Swapping side chains on a minibinder for a Faecalibacillus Rpn family protein

The target is an Rpn family recombination-promoting nuclease/putative transposase from Faecalibacillus, possibly just one domain of it.

Target sequence: MILTNNLTSDSACRTFFSNDIYFASFSNAILFDGKQVIHPERLVRYENDMSLIIDDTKSAEDKKRRRDIVVKTDVDGVCCLFSIEHQSTIDKNMVIRCGNYEMLEYLKQLKNKKLKRLVPQVIIVFYTGDKKWNTPLELNDYFDIPEELKEYVNDWKIKVVDVKEIDTSKIKDEQTRSHPRDV

Starting binder: MRSSRRDREDARRELRELLEEMRNARDPDDQLESFVSMLRILKESDDEELVRVFEEWIEEVARRR

Structure prediction before any mutation:
Amino acid sequence: MILTNNLTSDSACRTFFSNDIYFASFSNAILFDGKQVIHPERLVRYENDMSLIIDDTKSAEDKKRRRDIVVKTDVDGVCCLFSIEHQSTIDKNMVIRCGNYEMLEYLKQLKNKKLKRLVPQVIIVFYTGDKKWNTPLELNDYFDIPEELKEYVNDWKIKVVDVKEIDTSKIKDEQTRSHPRDV
Amino acid sequence: MRSSRRDREDARRELRELLEEMRNARDPDDQLESFVSMLRILKESDDEELVRVFEEWIEEVARRR
């Protein structure tokens, strides 16, 4: 049954990315063209506290997805958060949802009086649905913005990775060596 | 479009080959590539038996850390 397959795909993705080695491999492939920037041995699981989610209109399935994998690690000596958010269907408001997750996380960090600097967060939306992703990837695409206001209206961008479009040649270091990235 | 019986049999064979590649691979990047390929097959086949096989294998592989 198609609905069963979507739920199963969510469970499989959560299980796969719960392995730090696979989390790092995916993140390096998507964010760093296969370069080994994120090291699995440095990943620390980060508590995903759903109590900070205030929108009670979301379905149980959406709330369950907010518990997807979040890790903490360093990039160039800077502590960062990374998360992979699985989507089996298109959410037309995904930009707003991810922005909300990020802001709620920063509000959570402000409660930590020992924290001297905020920890930045990168969210990757891992999309496994059948339809081509066809809704906005940045907040400004939801607006008609008067030209004189463009420099003041804040944008928010998300990274959606469609499993059907992943270039697997960028996953392997060996493939990277045989296809140097000039230009 | 609805997959045929032969298409489902082809998908099952391809999945088994990818699962064996993933089991034998020592490079996590190869395992990720196989995982991505298997997800594509599962979405195209709409086959509950294939989903169950995939889930069992992913649980085995994910425990290797």

All structures and outcomes here are computed rather than measured, with each swap's effect inferred from how a structure prediction rates the interface.

The first candidate swaps the binder's Phe35 to Ile, Lys43 to Asn, Phe54 to Val and Glu55 to Asn, which leaves its predicted hold looser than that of the starting binder, our working design for now. On the target, Phe35 originally rests against Cys13, Phe16, Phe17 and Phe126, Phe54 covers Ala12, and Lys43 and Glu55 hydrogen bond to Asn6 and Thr8. Shrinking the aromatics may leave gaps, but the variant has no reliable pose and no swap can be singled out.

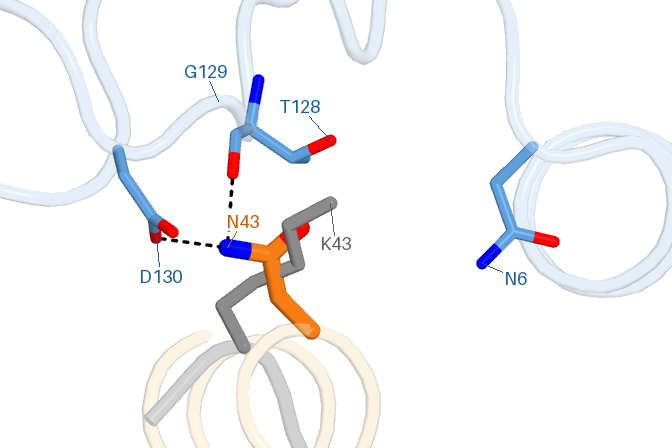
Lys43 to Asn near target Asn6, Thr128 and Asp130, with the old side chain gray, the new one orange and target residues blue. In every panel, a dashed line is a polar contact in that particular model; a bond that most other predictions lack is treated as absent in the text.

The Glu59 to Gln variant is predicted to engage the target about as strongly as the working design. Glu59 only grazes target Thr15, whereas the amide hydrogen bonds to it. Meanwhile, binder Leu39 and Lys43 lose target Cys13 and Asn6, perhaps cancelling the gain. Glu59 stays.

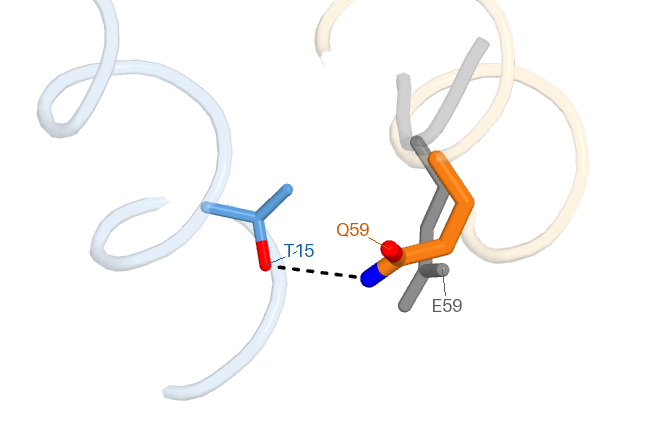
Glu59 to Gln beside target Thr15.

Carrying Phe35 to Met, Leu39 to Lys, Arg40 to Ala and Arg65 to Ala, the binder is expected to bind worse, and its placement becomes uncertain. Lysine puts a charge where Leu39 meets the target's nonpolar Cys13, Phe126 and Val163. The alanines cannot replace Arg40's hydrogen bonds to the target backbone or Arg65's salt bridge to target Asp20. Any of these, or the lost ring, could be responsible.

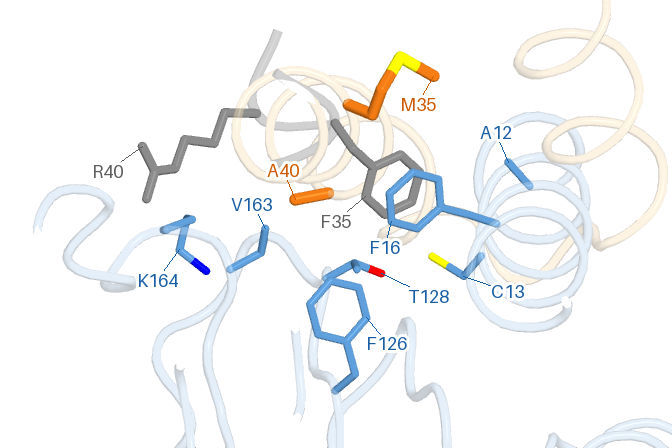
Phe35 to Met and Arg40 to Ala, laid onto the earlier pose near target Phe16, Phe126 and Val163.

Asp29 to Ser: essentially no change in predicted binding. Serine keeps contact with target Ile171 but gives up Lys172 and the hydrogen bond to Ser25. The pose shifts, with binder Lys43 trading target Asn6 for the backbone of Thr128. The aspartate seems dispensable, but it stays.

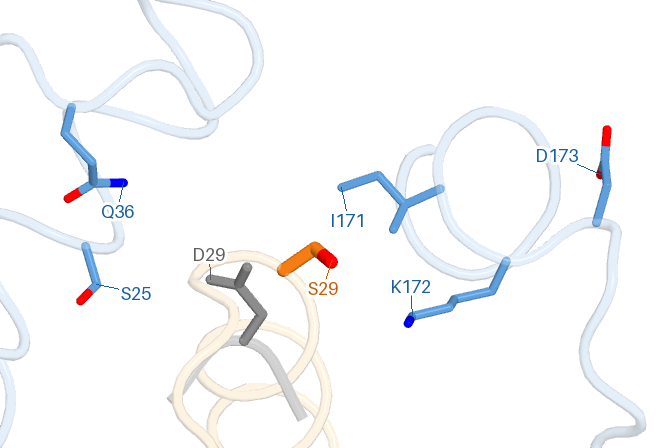
Asp29 to Ser with target Ser25, Ile171 and Lys172.

Introducing Arg40 to Tyr, Asp46 to Ser, Glu48 to Leu and Glu55 to Asn lowers the predicted affinity. In the working design, Arg40 hydrogen bonds to the backbone of target Val163 and Ile166, Glu48 to that of Met1, and Glu55 to Thr8. A stiff tyrosine may not reproduce those bonds and leucine's side chain cannot, though there is no dependable pose to check.

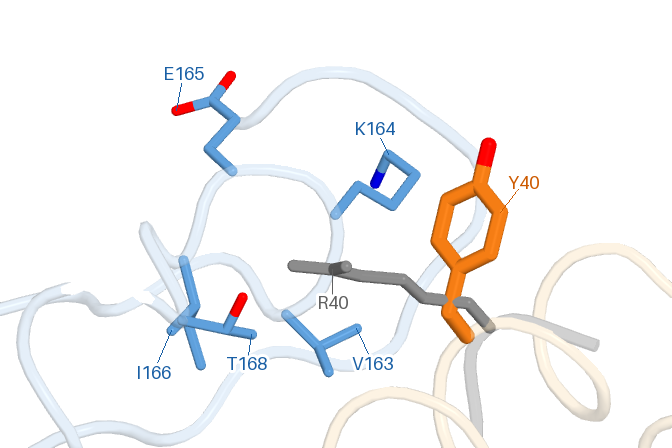
Arg40 to Tyr, overlaid on the earlier pose beside target Val163 and Ile166.

Arg40 to Gln tightens the modelled hold. Glutamine keeps the backbone hydrogen bonds to target Val163 and Ile166 and also packs against Val163, suggesting that this spot needs a donor more than a positive charge. Binder Lys43 gains a hydrogen bond to the target's Thr128 backbone and a salt bridge to Asp130, while binder Val36 and Leu39 lose a little packing. This becomes the working design.

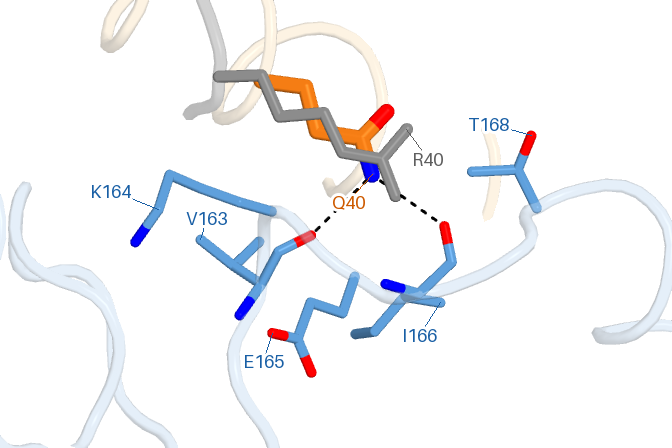
Arg40 to Gln alongside target Val163 to Ile166 and Thr168.

The Leu39 to Trp variant is computed to engage the target less strongly. Leucine sits against target Phe126 and Val163, and tryptophan keeps both while adding Ser9, Cys13 and Thr128. The contacts don't explain the drop, though the large ring may be an awkward fit. Leu39 stays.

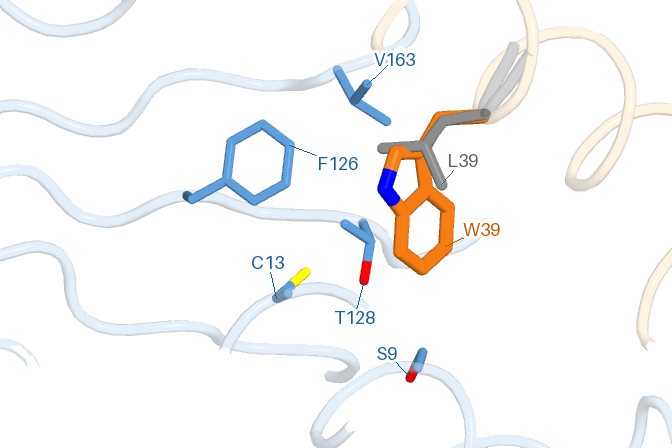
Leu39 to Trp among target Ser9, Cys13, Phe126, Thr128 and Val163.

With Asp29 to Ala, Glu33 to Leu, Phe35 to Glu and Glu59 to Arg, the binder is predicted to bind worse and finds no clear pose. Asp29's hydrogen bond to target Ser25 is no longer possible, and a carboxylate replaces the ring lying against target Cys13, Phe16 and Phe17. Burying that charge would be costly, but the swaps are not separated here.

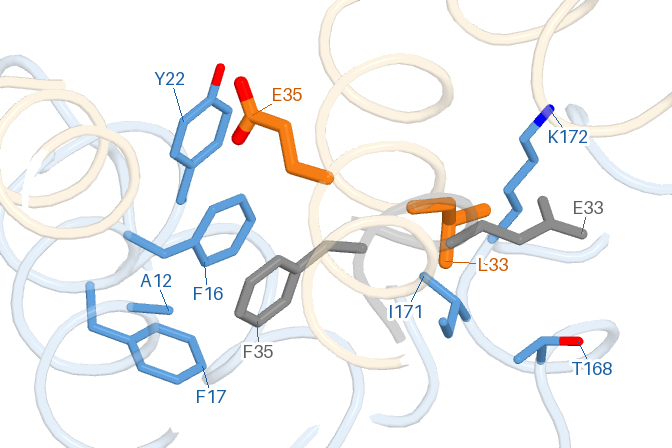
Phe35 to Glu and Glu33 to Leu, placed on the earlier pose near target Phe16, Phe17, Thr168 and Ile171.

Phe35 to Leu: a much worse binder in the prediction, with no trustworthy pose. Leucine is still hydrophobic, so greasiness alone appears insufficient. The patch formed by target Cys13, Phe16 and Phe17 probably suits the size and flat face of a phenyl ring.

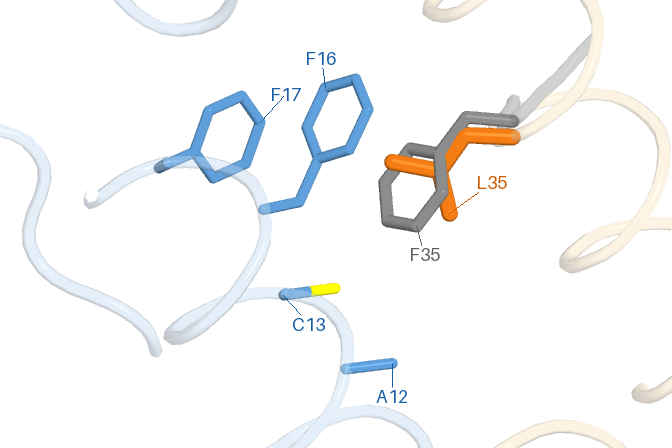
Phe35 to Leu with target Ala12, Cys13, Phe16 and Phe17.

Introducing Leu32 to Phe sharply lowers the expected affinity. Leu32 nestles among target Phe16, Ser25, Phe26 and Ile171, and with phenylalanine the model cannot place the binder with confidence. Aromatic neighbours do not guarantee room for another ring, and this pocket is likely too tight.

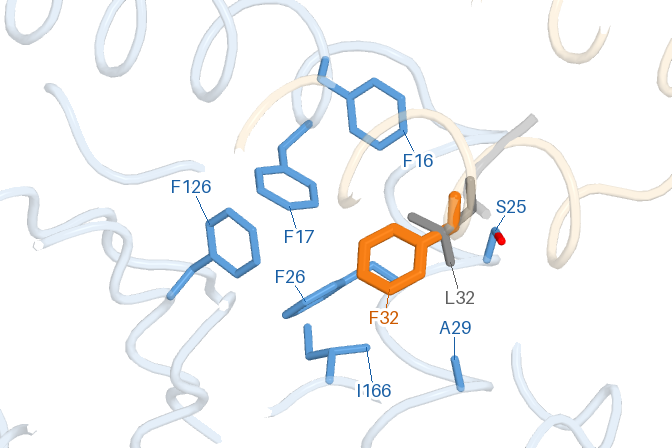
Leu32 to Phe near target Phe16, Ser25 and Phe26.

Together, Asp30 to Tyr, Phe35 to Trp, Ser37 to Pro and Glu59 to Trp leave the predicted hold far looser, with the pose unresolved. Tyrosine cannot make Asp30's salt bridge to target Lys172, tryptophan may crowd the Phe35 site, and proline could kink the binder's second helix. Their shares of the loss are unknown.

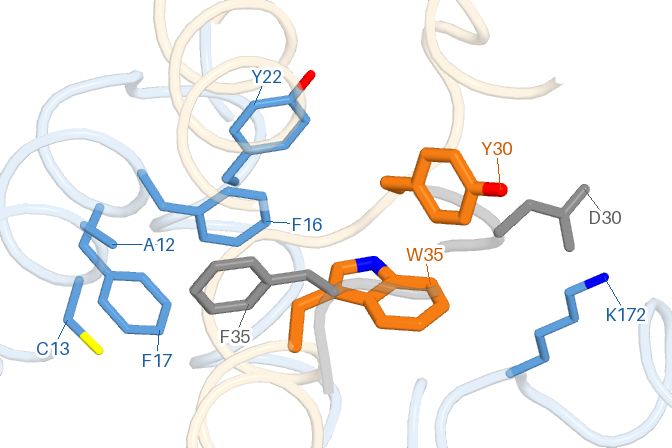
Phe35 to Trp and Asp30 to Tyr, superimposed on the earlier pose near target Phe16, Phe17 and Lys172.

The variant with Met22 to Val, Phe35 to Ala, Ser37 to Thr and Val61 to Ala is modelled to engage the target far less strongly. Met22 and Ser37 only brush the target, while Val61 leans on its Tyr22. Removing the Phe35 ring is the main suspect, given the leucine result, but no convincing pose emerges to confirm it.

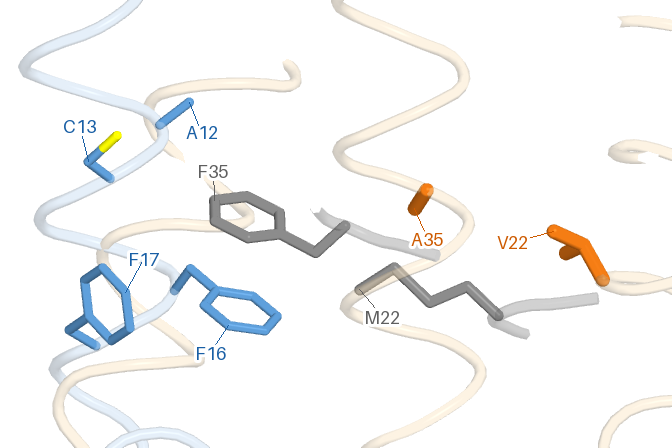
Phe35 to Ala and Met22 to Val, set on the earlier pose by target Cys13, Phe16 and Phe17.

Carrying Lys43 to Ala, the binder is predicted to bind better. It gives up the hydrogen bond to the target's Thr128 backbone and the salt bridge to Asp130, and the methyl group tucks against target Lys164. Those polar contacts may not have repaid the cost of immobilising a lysine near another positive charge. Target Tyr22 also gains binder Pro28 and loses Val61. Ala43 joins Gln40 in the working design.

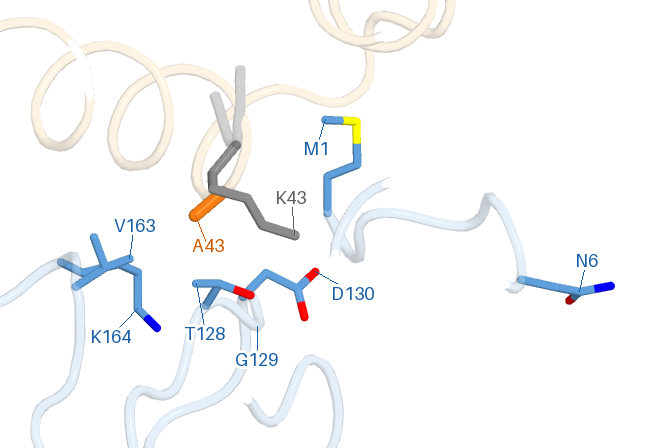
Lys43 to Ala with target Thr128, Asp130 and Lys164.

Arg65 to Tyr: predicted binding stays about the same. The arginine by now only skims target Thr15 and Ser18. Tyrosine packs against target Tyr22, and binder Trp57 reaches target Phe16, but contacts from a presumably mobile chain end may count for little. Arg65 stays.

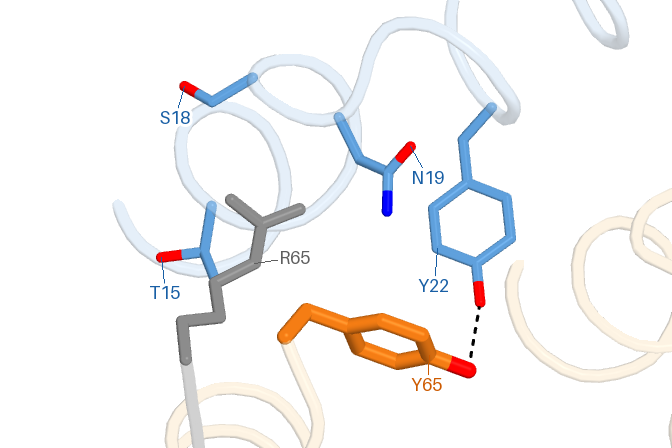
Arg65 to Tyr near target Thr15, Ser18 and Tyr22.

Introducing Phe35 to Trp alone greatly lowers the computed affinity and leaves no credible pose. Tryptophan is aromatic too, but probably too bulky against target Cys13, Phe16 and Phe17. Read alongside the leucine result, this points to a close shape requirement.

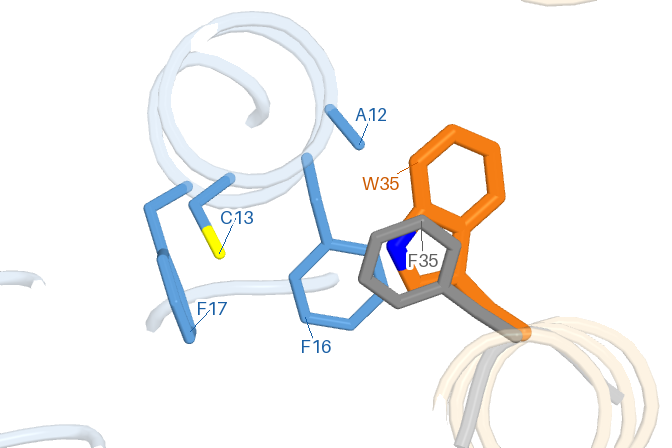
Phe35 to Trp with target Ala12, Cys13, Phe16 and Phe17.

Ser34 to Leu, Val36 to Leu, Ser45 to Ala and Val61 to Phe make the predicted hold far tighter. Val36 touches target Ile166 and Thr168, whereas Leu36 keeps Ile166 and reaches Phe26 and Phe126, plausibly filling hydrophobic space. Phe61 meets target Tyr22, which valine no longer did. Leu34 and Ala45 make no lasting target contact, though both could stabilise the helix. The pose shifts as well, with binder Leu39 regaining target Cys13 and Glu59 hydrogen bonding to target Ser11 and Thr15. The credit belongs to the set, and all four are kept.

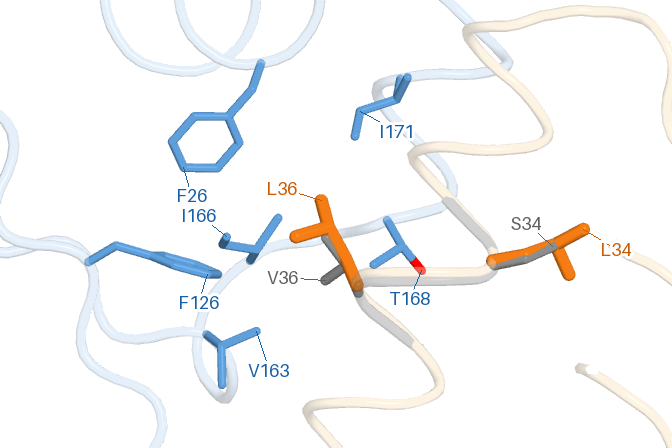
Val36 to Leu and Ser34 to Leu, with target Phe26, Phe126, Ile166 and Thr168.

That candidate is the best overall, with a confidently modelled interface and far better predicted binding than the start. It carries Leu34, Leu36, Gln40, Ala43, Ala45 and Phe61.

Final binder: MRSSRRDREDARRELRELLEEMRNARDPDDQLELFLSMLQILAEADDEELVRVFEEWIEEFARRR

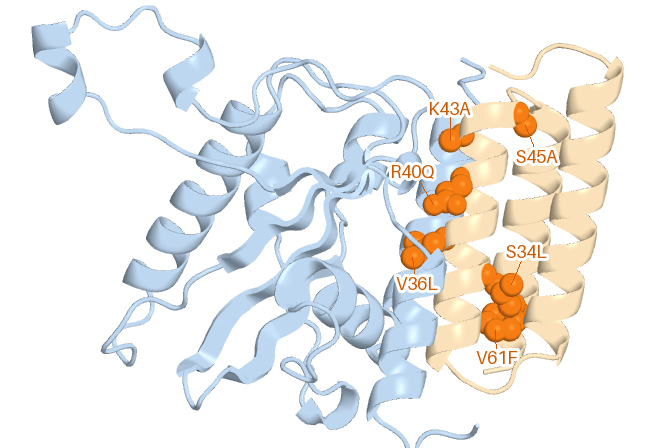
The final complex, with the target pale blue, the binder pale orange and side chains changed from the start as orange spheres.

The predictions favor a second binder helix that closely fits the hydrophobic surface around target Cys13, Phe16, Phe17, Phe26 and Phe126. That means phenylalanine at binder position 35 and leucine at 32 and 39. Leucine at 36 and phenylalanine at 61, the latter against target Tyr22, are supported only as part of a group. At the edge, the predictions prefer a neutral hydrogen bond donor at 40 for the backbone of target Val163 and Ile166, and a small side chain at 43 beside target Lys164. Binder positions 29, 59 and 65 tolerate the single swaps tried. Avoid replacing Phe35, putting larger rings at 32 or 39, or assuming that extra contacts mean tighter predicted binding.